The surface this nanobody covered on the YdhG-like domain-containing protein was a patch of strands with exposed aromatic side chains, bordered by loops and helices carrying charged residues. All structures and outcomes here are computational predictions, with no experimental check.

Target: MTVNSIAEYIDQYDGEVQQRLLTVYELIRSAAPHTAVESISWRMPTFKLDTEPLFFFTAAKRHISFYPTAEVIAHFDSDLDGYGTTEHAIQFPHNAPLPIELIRQIIDWRLQQLPSGNS

Starting nanobody: QVQLQESGGGLVQPGGSLRLSCAASGSISSVLLYGWYRQAPGKQREPVAISYPDGSIYYAEPVKGRFTISRDNAQNKVYLQMNSLKPEDTAVYYCWLMNSYYFRESWGQGTQVTVSS

Folding the sequences together gives this model.
Amino acid sequence: MTVNSIAEYIDQYDGEVQQRLLTVYELIRSAAPHTAVESISWRMPTFKLDTEPLFFFTAAKRHISFYPTAEVIAHFDSDLDGYGTTEHAIQFPHNAPLPIELIRQIIDWRLQQLPSGNS
Amino acid sequence: QVQLQESGGGLVQPGGSLRLSCAASGSISSVLLYGWYRQAPGKQREPVAISYPDGSIYYAEPVKGRFTISRDNAQNKVYLQMNSLKPEDTAVYYCWLMNSYYFRESWGQGTQVTVSS
Repeated sequence: MTVNSIAEYIDQYDGEVQQRLLTVYELIRSAAPHTAVESISWRMPTFKLDTEPLFFFTAAKRHISFYPTAEVIAHFDSDLDGYGTTEHAIQFPHNAPLPIELIRQIIDWRLQQLPSGNS
Repeated sequence: QVQLQESGGGLVQPGGSLRLSCAASGSISSVLLYGWYRQAPGKQREPVAISYPDGSIYYAEPVKGRFTISRDNAQNKVYLQMNSLKPEDTAVYYCWLMNSYYFRESWGQGTQVTVSS
């Protein structure tokens, strides 16, 4: 089935996983500028600003995968002790609480790195 | 920034095969996504095959079972094996990747594939 929006993507899940996806979505949406565009790109929930991807996130069987860029992951290395990380993603296990404040700090850091919107 | 250079395109009869190759100027072991797109005349560029970080692969429906993506990390190359080619596969094929660092995309210049009897 083709999924055309983040809402449709999230609707494919139920229970705790759906609520965790909603939480990640809301954390990004509330921090991102109103001009940031939500979409499904490369079959992943995506936020973009000025056509540039800011974040991806997905649900896996045992975790949420959050993609804030490798540079951001490296910056938060010591704060991510206790979570699975790859070069690409932070993994938030479904069987543990989402670290809301840490996720917000990661989102805010990524957003602060963006170039000014005016020339 | 990784530069991509395609090779292996050309003219082939229906039912034939081609193997596209894409040489990358740097390591591809850490890219987030990589794959192939194509653009037929008068149409929008479309994904043909995309490899994801979890090892799964997307293939466009018209090419499933006929096309196979692969890569060689030691040589920094990505391949597209195209079998049972049809006239509707005629397009410019582009190698593409997205790195994990800042989500930058890199595109090759494209290679023409023409399937004609």

Numbering runs sequentially along each chain, without an antibody scheme. Initially, the nanobody's Leu33, Tyr37, Tyr52, Trp96 and Met98 gathered around target Trp42, while its Phe103 lay against the target's strands. Each candidate carried substitutions in the parent, the best nanobody up to that point.

The first candidate, with Ser30 to Gly, Pro53 to Arg and Tyr101 to Asp, was predicted to bind far worse and was dropped. The proline, in CDR2, had rested against target Tyr67, while the other two had only grazed the target. No reliable pose emerged, though Asp101 may have been repelled by target Glu71.

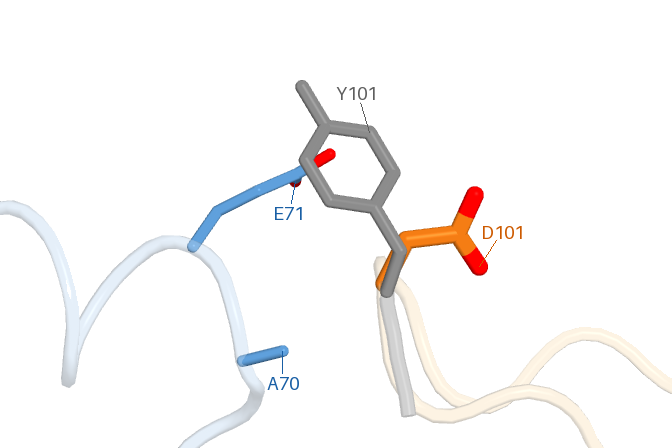
Tyr101 to Asp near Ala70 and Glu71, with old side chains gray, new ones orange and target residues blue. Only one of the repeated predictions is pictured each time, with dashes for its possible hydrogen bonds; the description keeps to bonds found in a majority of the models.

Tyr101 to Arg with Tyr102 to Arg was predicted to benefit binding, and this candidate became the parent. Both CDR3 tyrosines had merely brushed target Glu71, whereas both arginines lay against it and formed salt bridges. Arg101 also gained a backbone hydrogen bond to target Thr69. Complementing the acid probably outweighed placing Arg102 near the target's like-charged Arg110.

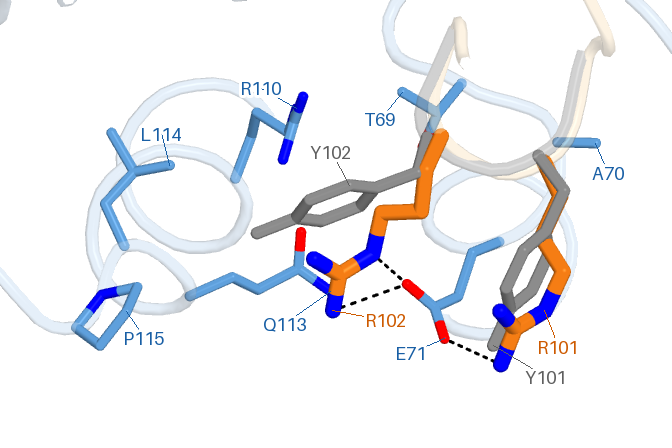
Tyr101 to Arg and Tyr102 to Arg near target Thr69, Glu71 and Arg110.

The computed effect of Phe103 to Ser was a large reduction in binding. This CDR3 ring had contacted the target's Pro53, Leu54, Phe56, Tyr67, Pro68 and Thr69. A small polar serine presumably could not fill that largely hydrophobic site, and the complex could not be modelled with confidence.

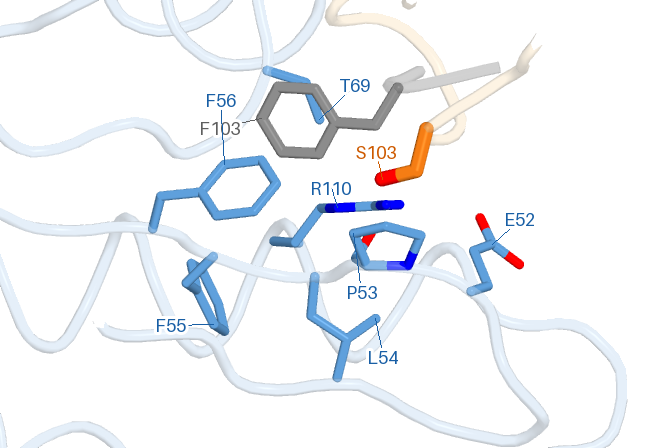
Phe103 to Ser, laid onto the parent's pose, near target Pro53, Leu54, Phe56 and Thr69.

Combining Tyr52 to Arg, Asn99 to Asp and Arg102 to Tyr was expected to tighten binding, and all three were carried forward. In CDR2, residue 52 traded its contacts with target Trp42 for one with Met44, while the nanobody's Pro47 and Ile50 closed onto Trp42. Residue 99 made no consistent contact either way. Tyr102 still touched target Glu71, giving up the salt bridge but relieving the charge opposition with Arg110. Any of these could have contributed.

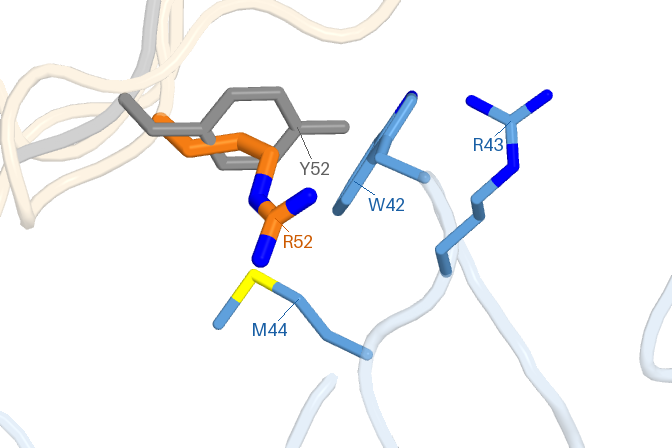
Tyr52 to Arg beside target Trp42, Arg43 and Met44.

The candidate with Ser29 to Asp, Ser30 to Leu and Pro53 to Thr was rejected, with far weaker predicted binding. In CDR1, Asp29 stayed peripheral and Leu30 settled against target Glu87, while Thr53 added a hydrogen bond to target Tyr67. However, target Trp42 lost its hydrogen bond from Tyr37 and its contact with Pro47, perhaps the greater cost.

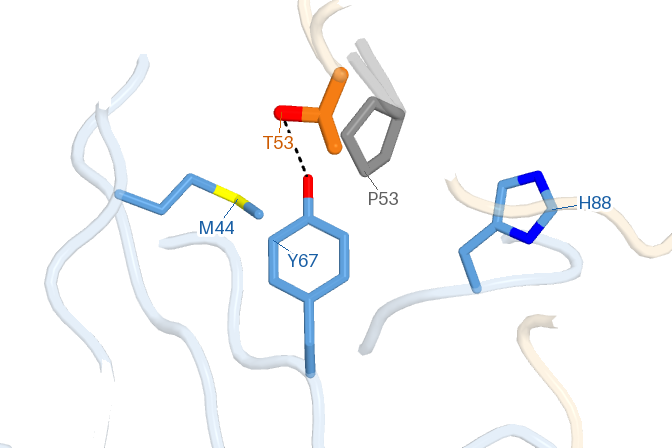
Pro53 to Thr near target Met44, Tyr67 and His88.

Trp96 to Met with Arg101 to His was strongly detrimental to modelled binding. Methionine did not keep the CDR3 tryptophan's contact with target Trp42. Histidine, shorter than arginine and mostly neutral, touched target Ala70 but lost the salt bridge and backbone hydrogen bond to Glu71. Either loss could have mattered.

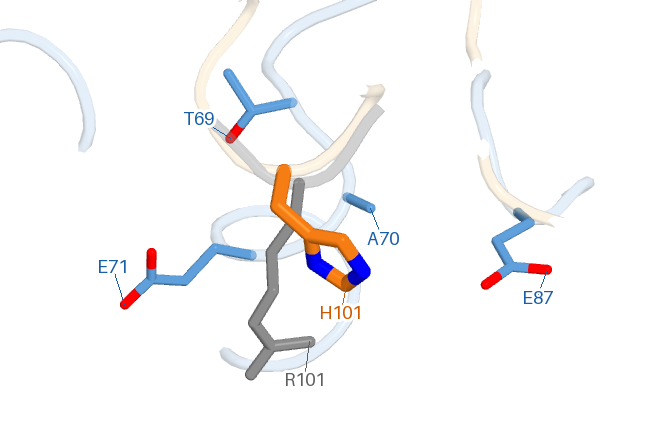
Arg101 to His near target Ala70 and Glu71.

Against the parent, Arg101 to Leu with Phe103 to Leu brought a large reduction in predicted binding. No dependable pose was found. Leucine could not pair with target Glu71, and at 103 it offered the target's hydrophobic site less surface than the ring had.

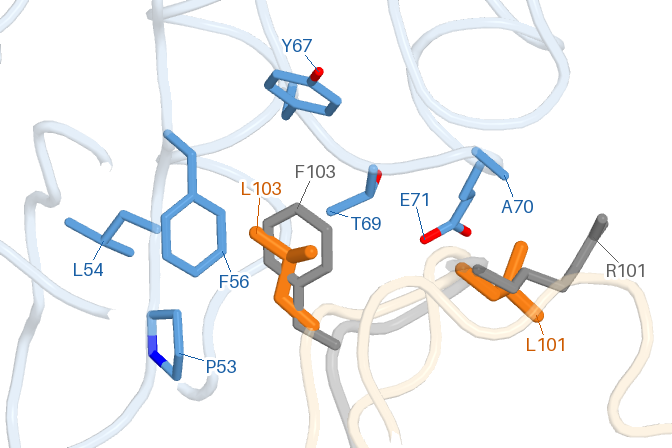
Arg101 to Leu and Phe103 to Leu near target Leu54, Phe56, Tyr67 and Glu71.

Introducing Pro53 to Val, Tyr59 to Leu and Ser100 to Thr was expected to weaken binding greatly. The proline had touched target Met44 and Tyr67, and Tyr59 had skimmed Arg43. Ser100, in CDR3, had hydrogen-bonded to target Ala70, Glu87 and His88. Threonine's extra methyl might have crowded that spot, but with no trustworthy pose the cause remained open.

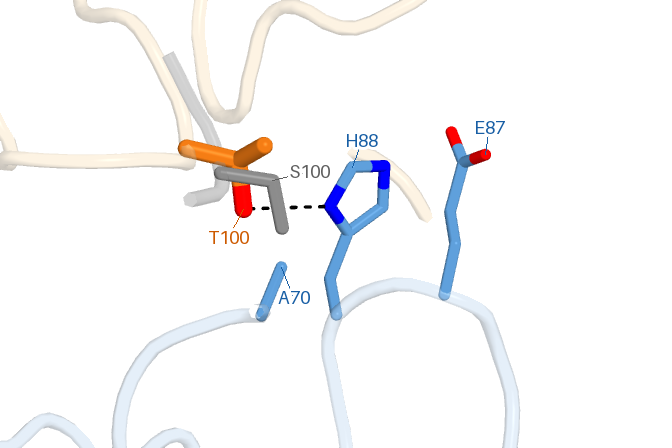
Ser100 to Thr near target Ala70, Glu87 and His88.

The candidate with Val31 to Leu, Tyr59 to Ala and Tyr102 to Ile was dropped for much poorer computed binding. Leu31 gained a backbone hydrogen bond to target His88, Ala59 lost a marginal contact, and Ile102 still touched target Glu71. The nanobody's Arg52, Ser100 and Arg101 also shed contacts, but these modest shifts did not clearly explain so large a fall.

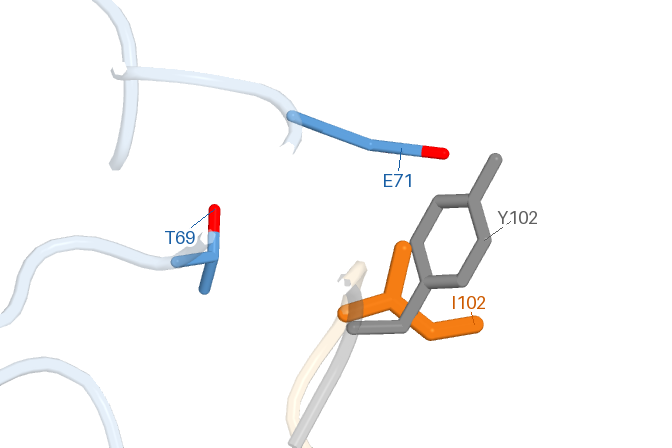
Tyr102 to Ile near target Thr69 and Glu71.

Pro53 to Asp alone was predicted to be highly detrimental. Aspartate kept the contact with target Tyr67 and hydrogen-bonded to His88, but left Met44, while the nanobody's Pro47 and Tyr58 came off target Trp42. A charge probably suited this partly hydrophobic spot poorly, and proline's rigidity may have helped shape CDR2.

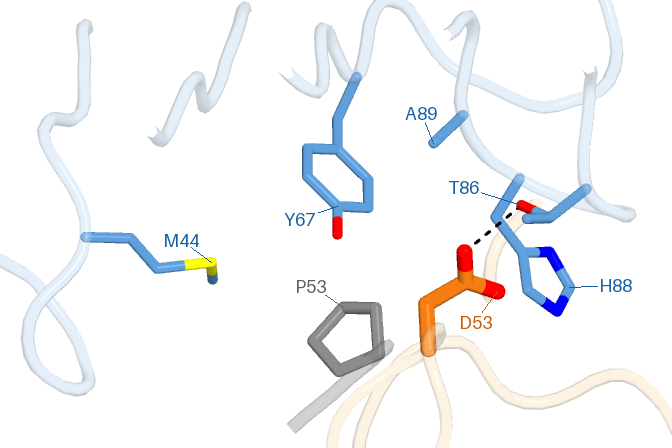
Pro53 to Asp near target Met44, Tyr67 and His88.

The effect of Tyr58 to Asp on modelled binding was about neutral, so the parent stayed. This CDR2 tyrosine had lain against target Trp42 and Arg43. Aspartate gave up Trp42 and formed a salt bridge with Arg43, apparently an even trade.

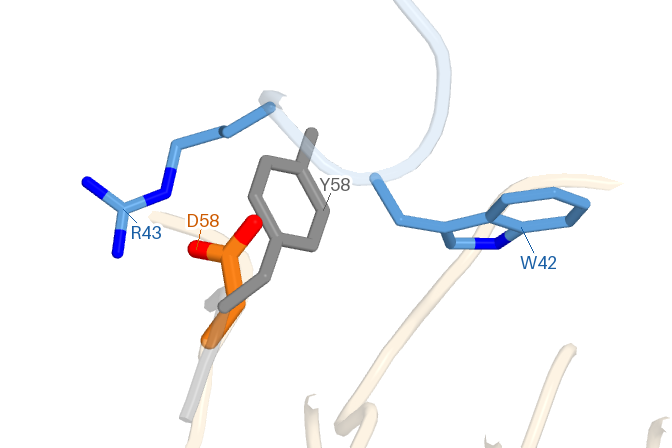
Tyr58 to Asp beside target Trp42 and Arg43.

Leu33 to Phe was expected to tighten binding, and it entered the parent. In the preceding parent this CDR1 leucine had touched only target Trp42, whereas phenylalanine also reached Met44 and Phe56. The larger ring probably filled the space among these hydrophobic side chains better, although the nanobody's Pro53 let go of Met44.

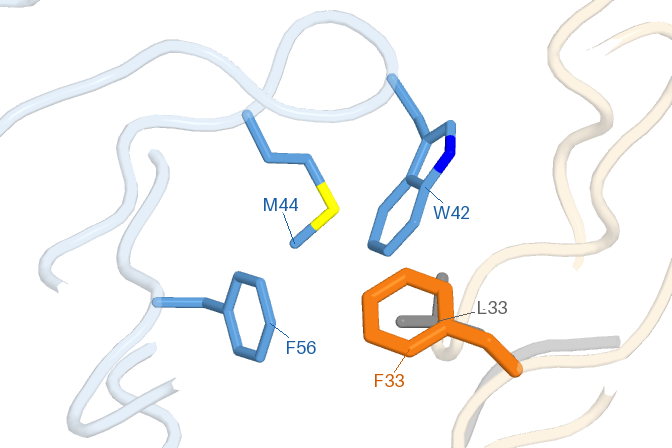
Leu33 to Phe among target Trp42, Met44 and Phe56.

The candidate with Arg52 to His, Tyr58 to Arg and Tyr102 to Gly was predicted to bind worse and was set aside. His52 kept the parent's hydrogen bond to the backbone of target Trp42 but left Met44, and Gly102 replaced side-chain contact with target Glu71 by a backbone hydrogen bond. Arg58 lost target Trp42 and put a positive charge beside Arg43, a plausible liability.

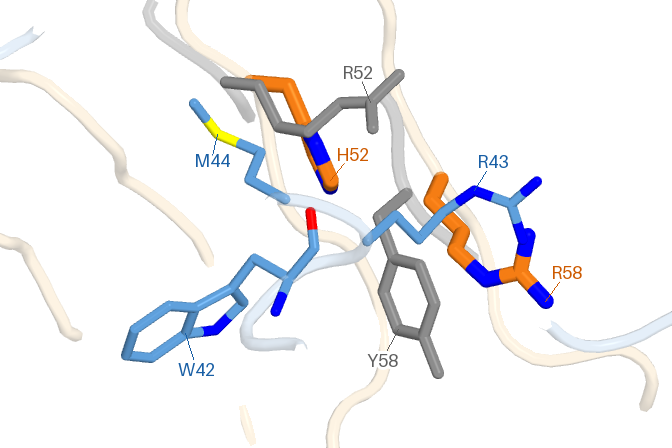
Arg52 to His and Tyr58 to Arg near target Trp42, Arg43 and Met44.

Together, Ser30 to Tyr, Ile50 to Asp and Arg101 to Asn were very detrimental to computed binding. Tyr30 leaned on target Glu87, and Asp50 exchanged a nonpolar contact with target Trp42 for a salt bridge to Arg43. Asn101 lost the salt bridge and backbone hydrogen bond to target Glu71. The new contacts apparently could not cover the losses.

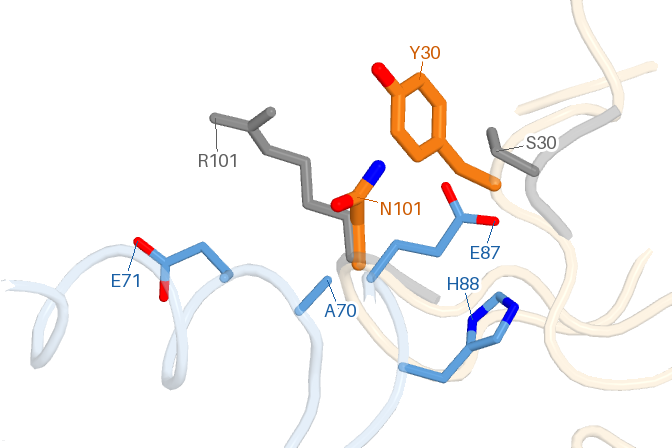
Ser30 to Tyr and Arg101 to Asn near target Glu71, Glu87 and His88.

The predicted effect of Tyr59 to Asp, Tyr102 to Ala and Phe103 to Leu was a steep reduction in binding. Asp59 gained a backbone hydrogen bond to target Arg43, but Ala102 left Glu71. Leu103 stayed in the hydrophobic site without reaching target Tyr67 or Pro68, and the nanobody's Leu32 lost target Phe56 and Tyr67. The smaller side chains may have loosened this whole region.

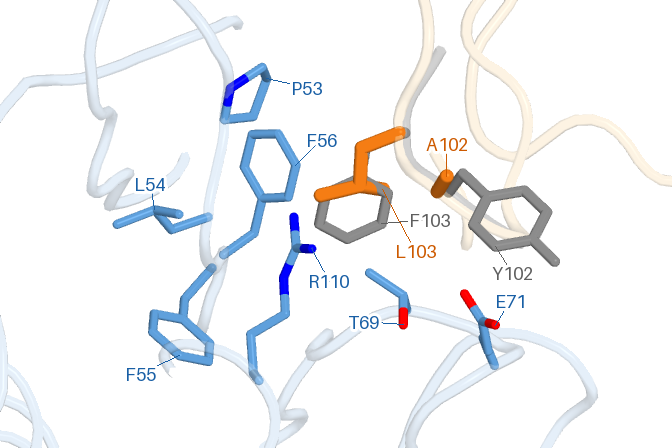
Tyr102 to Ala and Phe103 to Leu near target Leu54, Phe56, Glu71 and Arg110.

Adding Arg52 to Leu and Trp96 to Ile was expected to make binding much weaker. Leu52 lost target Met44 and the hydrogen bond to the Trp42 backbone. Ile96 still touched target Trp42, but the nanobody's Tyr37 no longer hydrogen-bonded to it and Pro47 lost contact, suggesting that the cradle around this tryptophan had loosened.

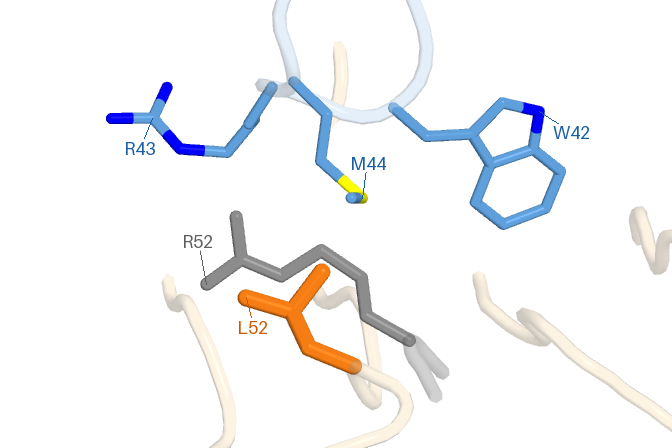
Arg52 to Leu near target Trp42, Arg43 and Met44.

The Ser29 to Gly candidate showed no real gain or loss in predicted binding and was not kept. Neither residue consistently touched the target, and a new backbone hydrogen bond from the nanobody's Tyr59 to target Arg43 made no evident difference.

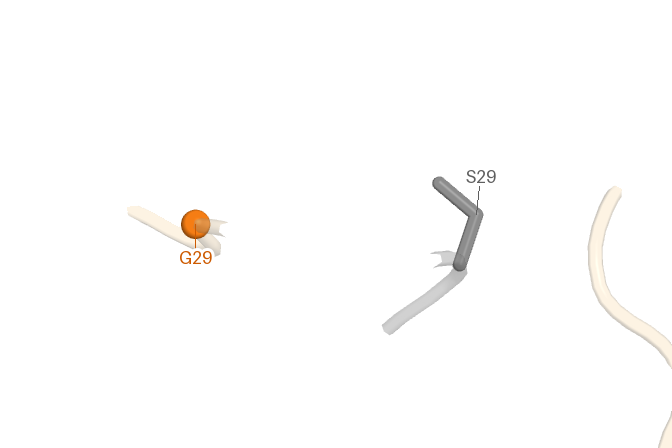
Ser29 to Gly, with the parent laid onto the new pose and no target residue close enough to draw.

Ser30 to Asp with Met98 to Tyr was severely detrimental to modelled binding, and no credible pose remained. Ser30 had lain close to target Glu87, which could repel an aspartate. Met98, in CDR3, had fitted against target Pro53 and Phe56, where a rigid tyrosine might have been too bulky.

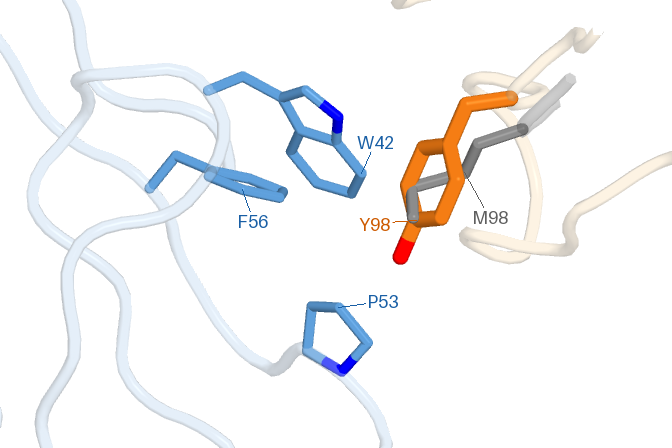
Met98 to Tyr near target Trp42, Pro53 and Phe56.

The best design differed from the start by Leu33 to Phe, Tyr52 to Arg, Asn99 to Asp and Tyr101 to Arg. It was predicted to bind far better, with a confidently modelled interface.

Final nanobody: QVQLQESGGGLVQPGGSLRLSCAASGSISSVLFYGWYRQAPGKQREPVAISRPDGSIYYAEPVKGRFTISRDNAQNKVYLQMNSLKPEDTAVYYCWLMDSRYFRESWGQGTQVTVSS

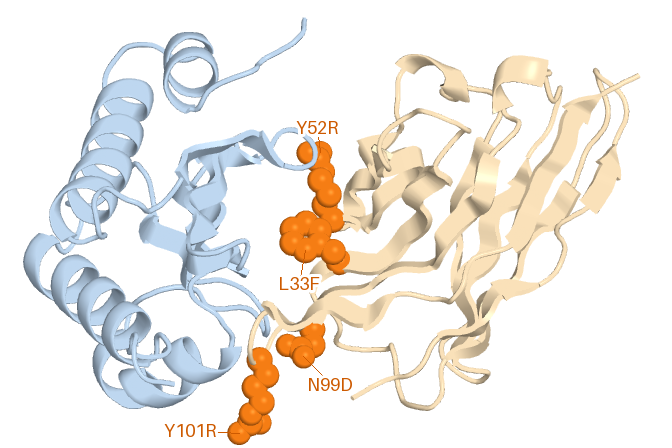
The final complex, with the target pale blue, the nanobody pale orange and side chains differing from the start as orange spheres.

The predictions favored a binder that covered two hydrophobic sites and answered the charge beside them. Target Trp42 was best enclosed by the nanobody's Phe33, Tyr37, Pro47, Ile50 and Trp96, with Arg52 bonding to its backbone and Phe33 reaching on to Met44 and Phe56. The site around target Leu54, Phe56 and Tyr67 called for an aromatic ring at 103, with Leu32 and Met98 nearby. Along the polar edge, the favored residues were Arg101 against target Glu71 and a small hydrogen-bonding Ser100 by His88. Position 29 tolerated glycine, and position 58 took tyrosine or aspartate about equally well.

The clearest things to avoid were serine at 103 and aspartate in place of the nanobody's Pro53. Replacing Trp96 or Arg101, or setting a positive residue at 58 beside target Arg43, also looked unfavorable, though only in combined substitutions. New polar contacts generally brought no predicted gain when they came at the cost of the fit around target Trp42.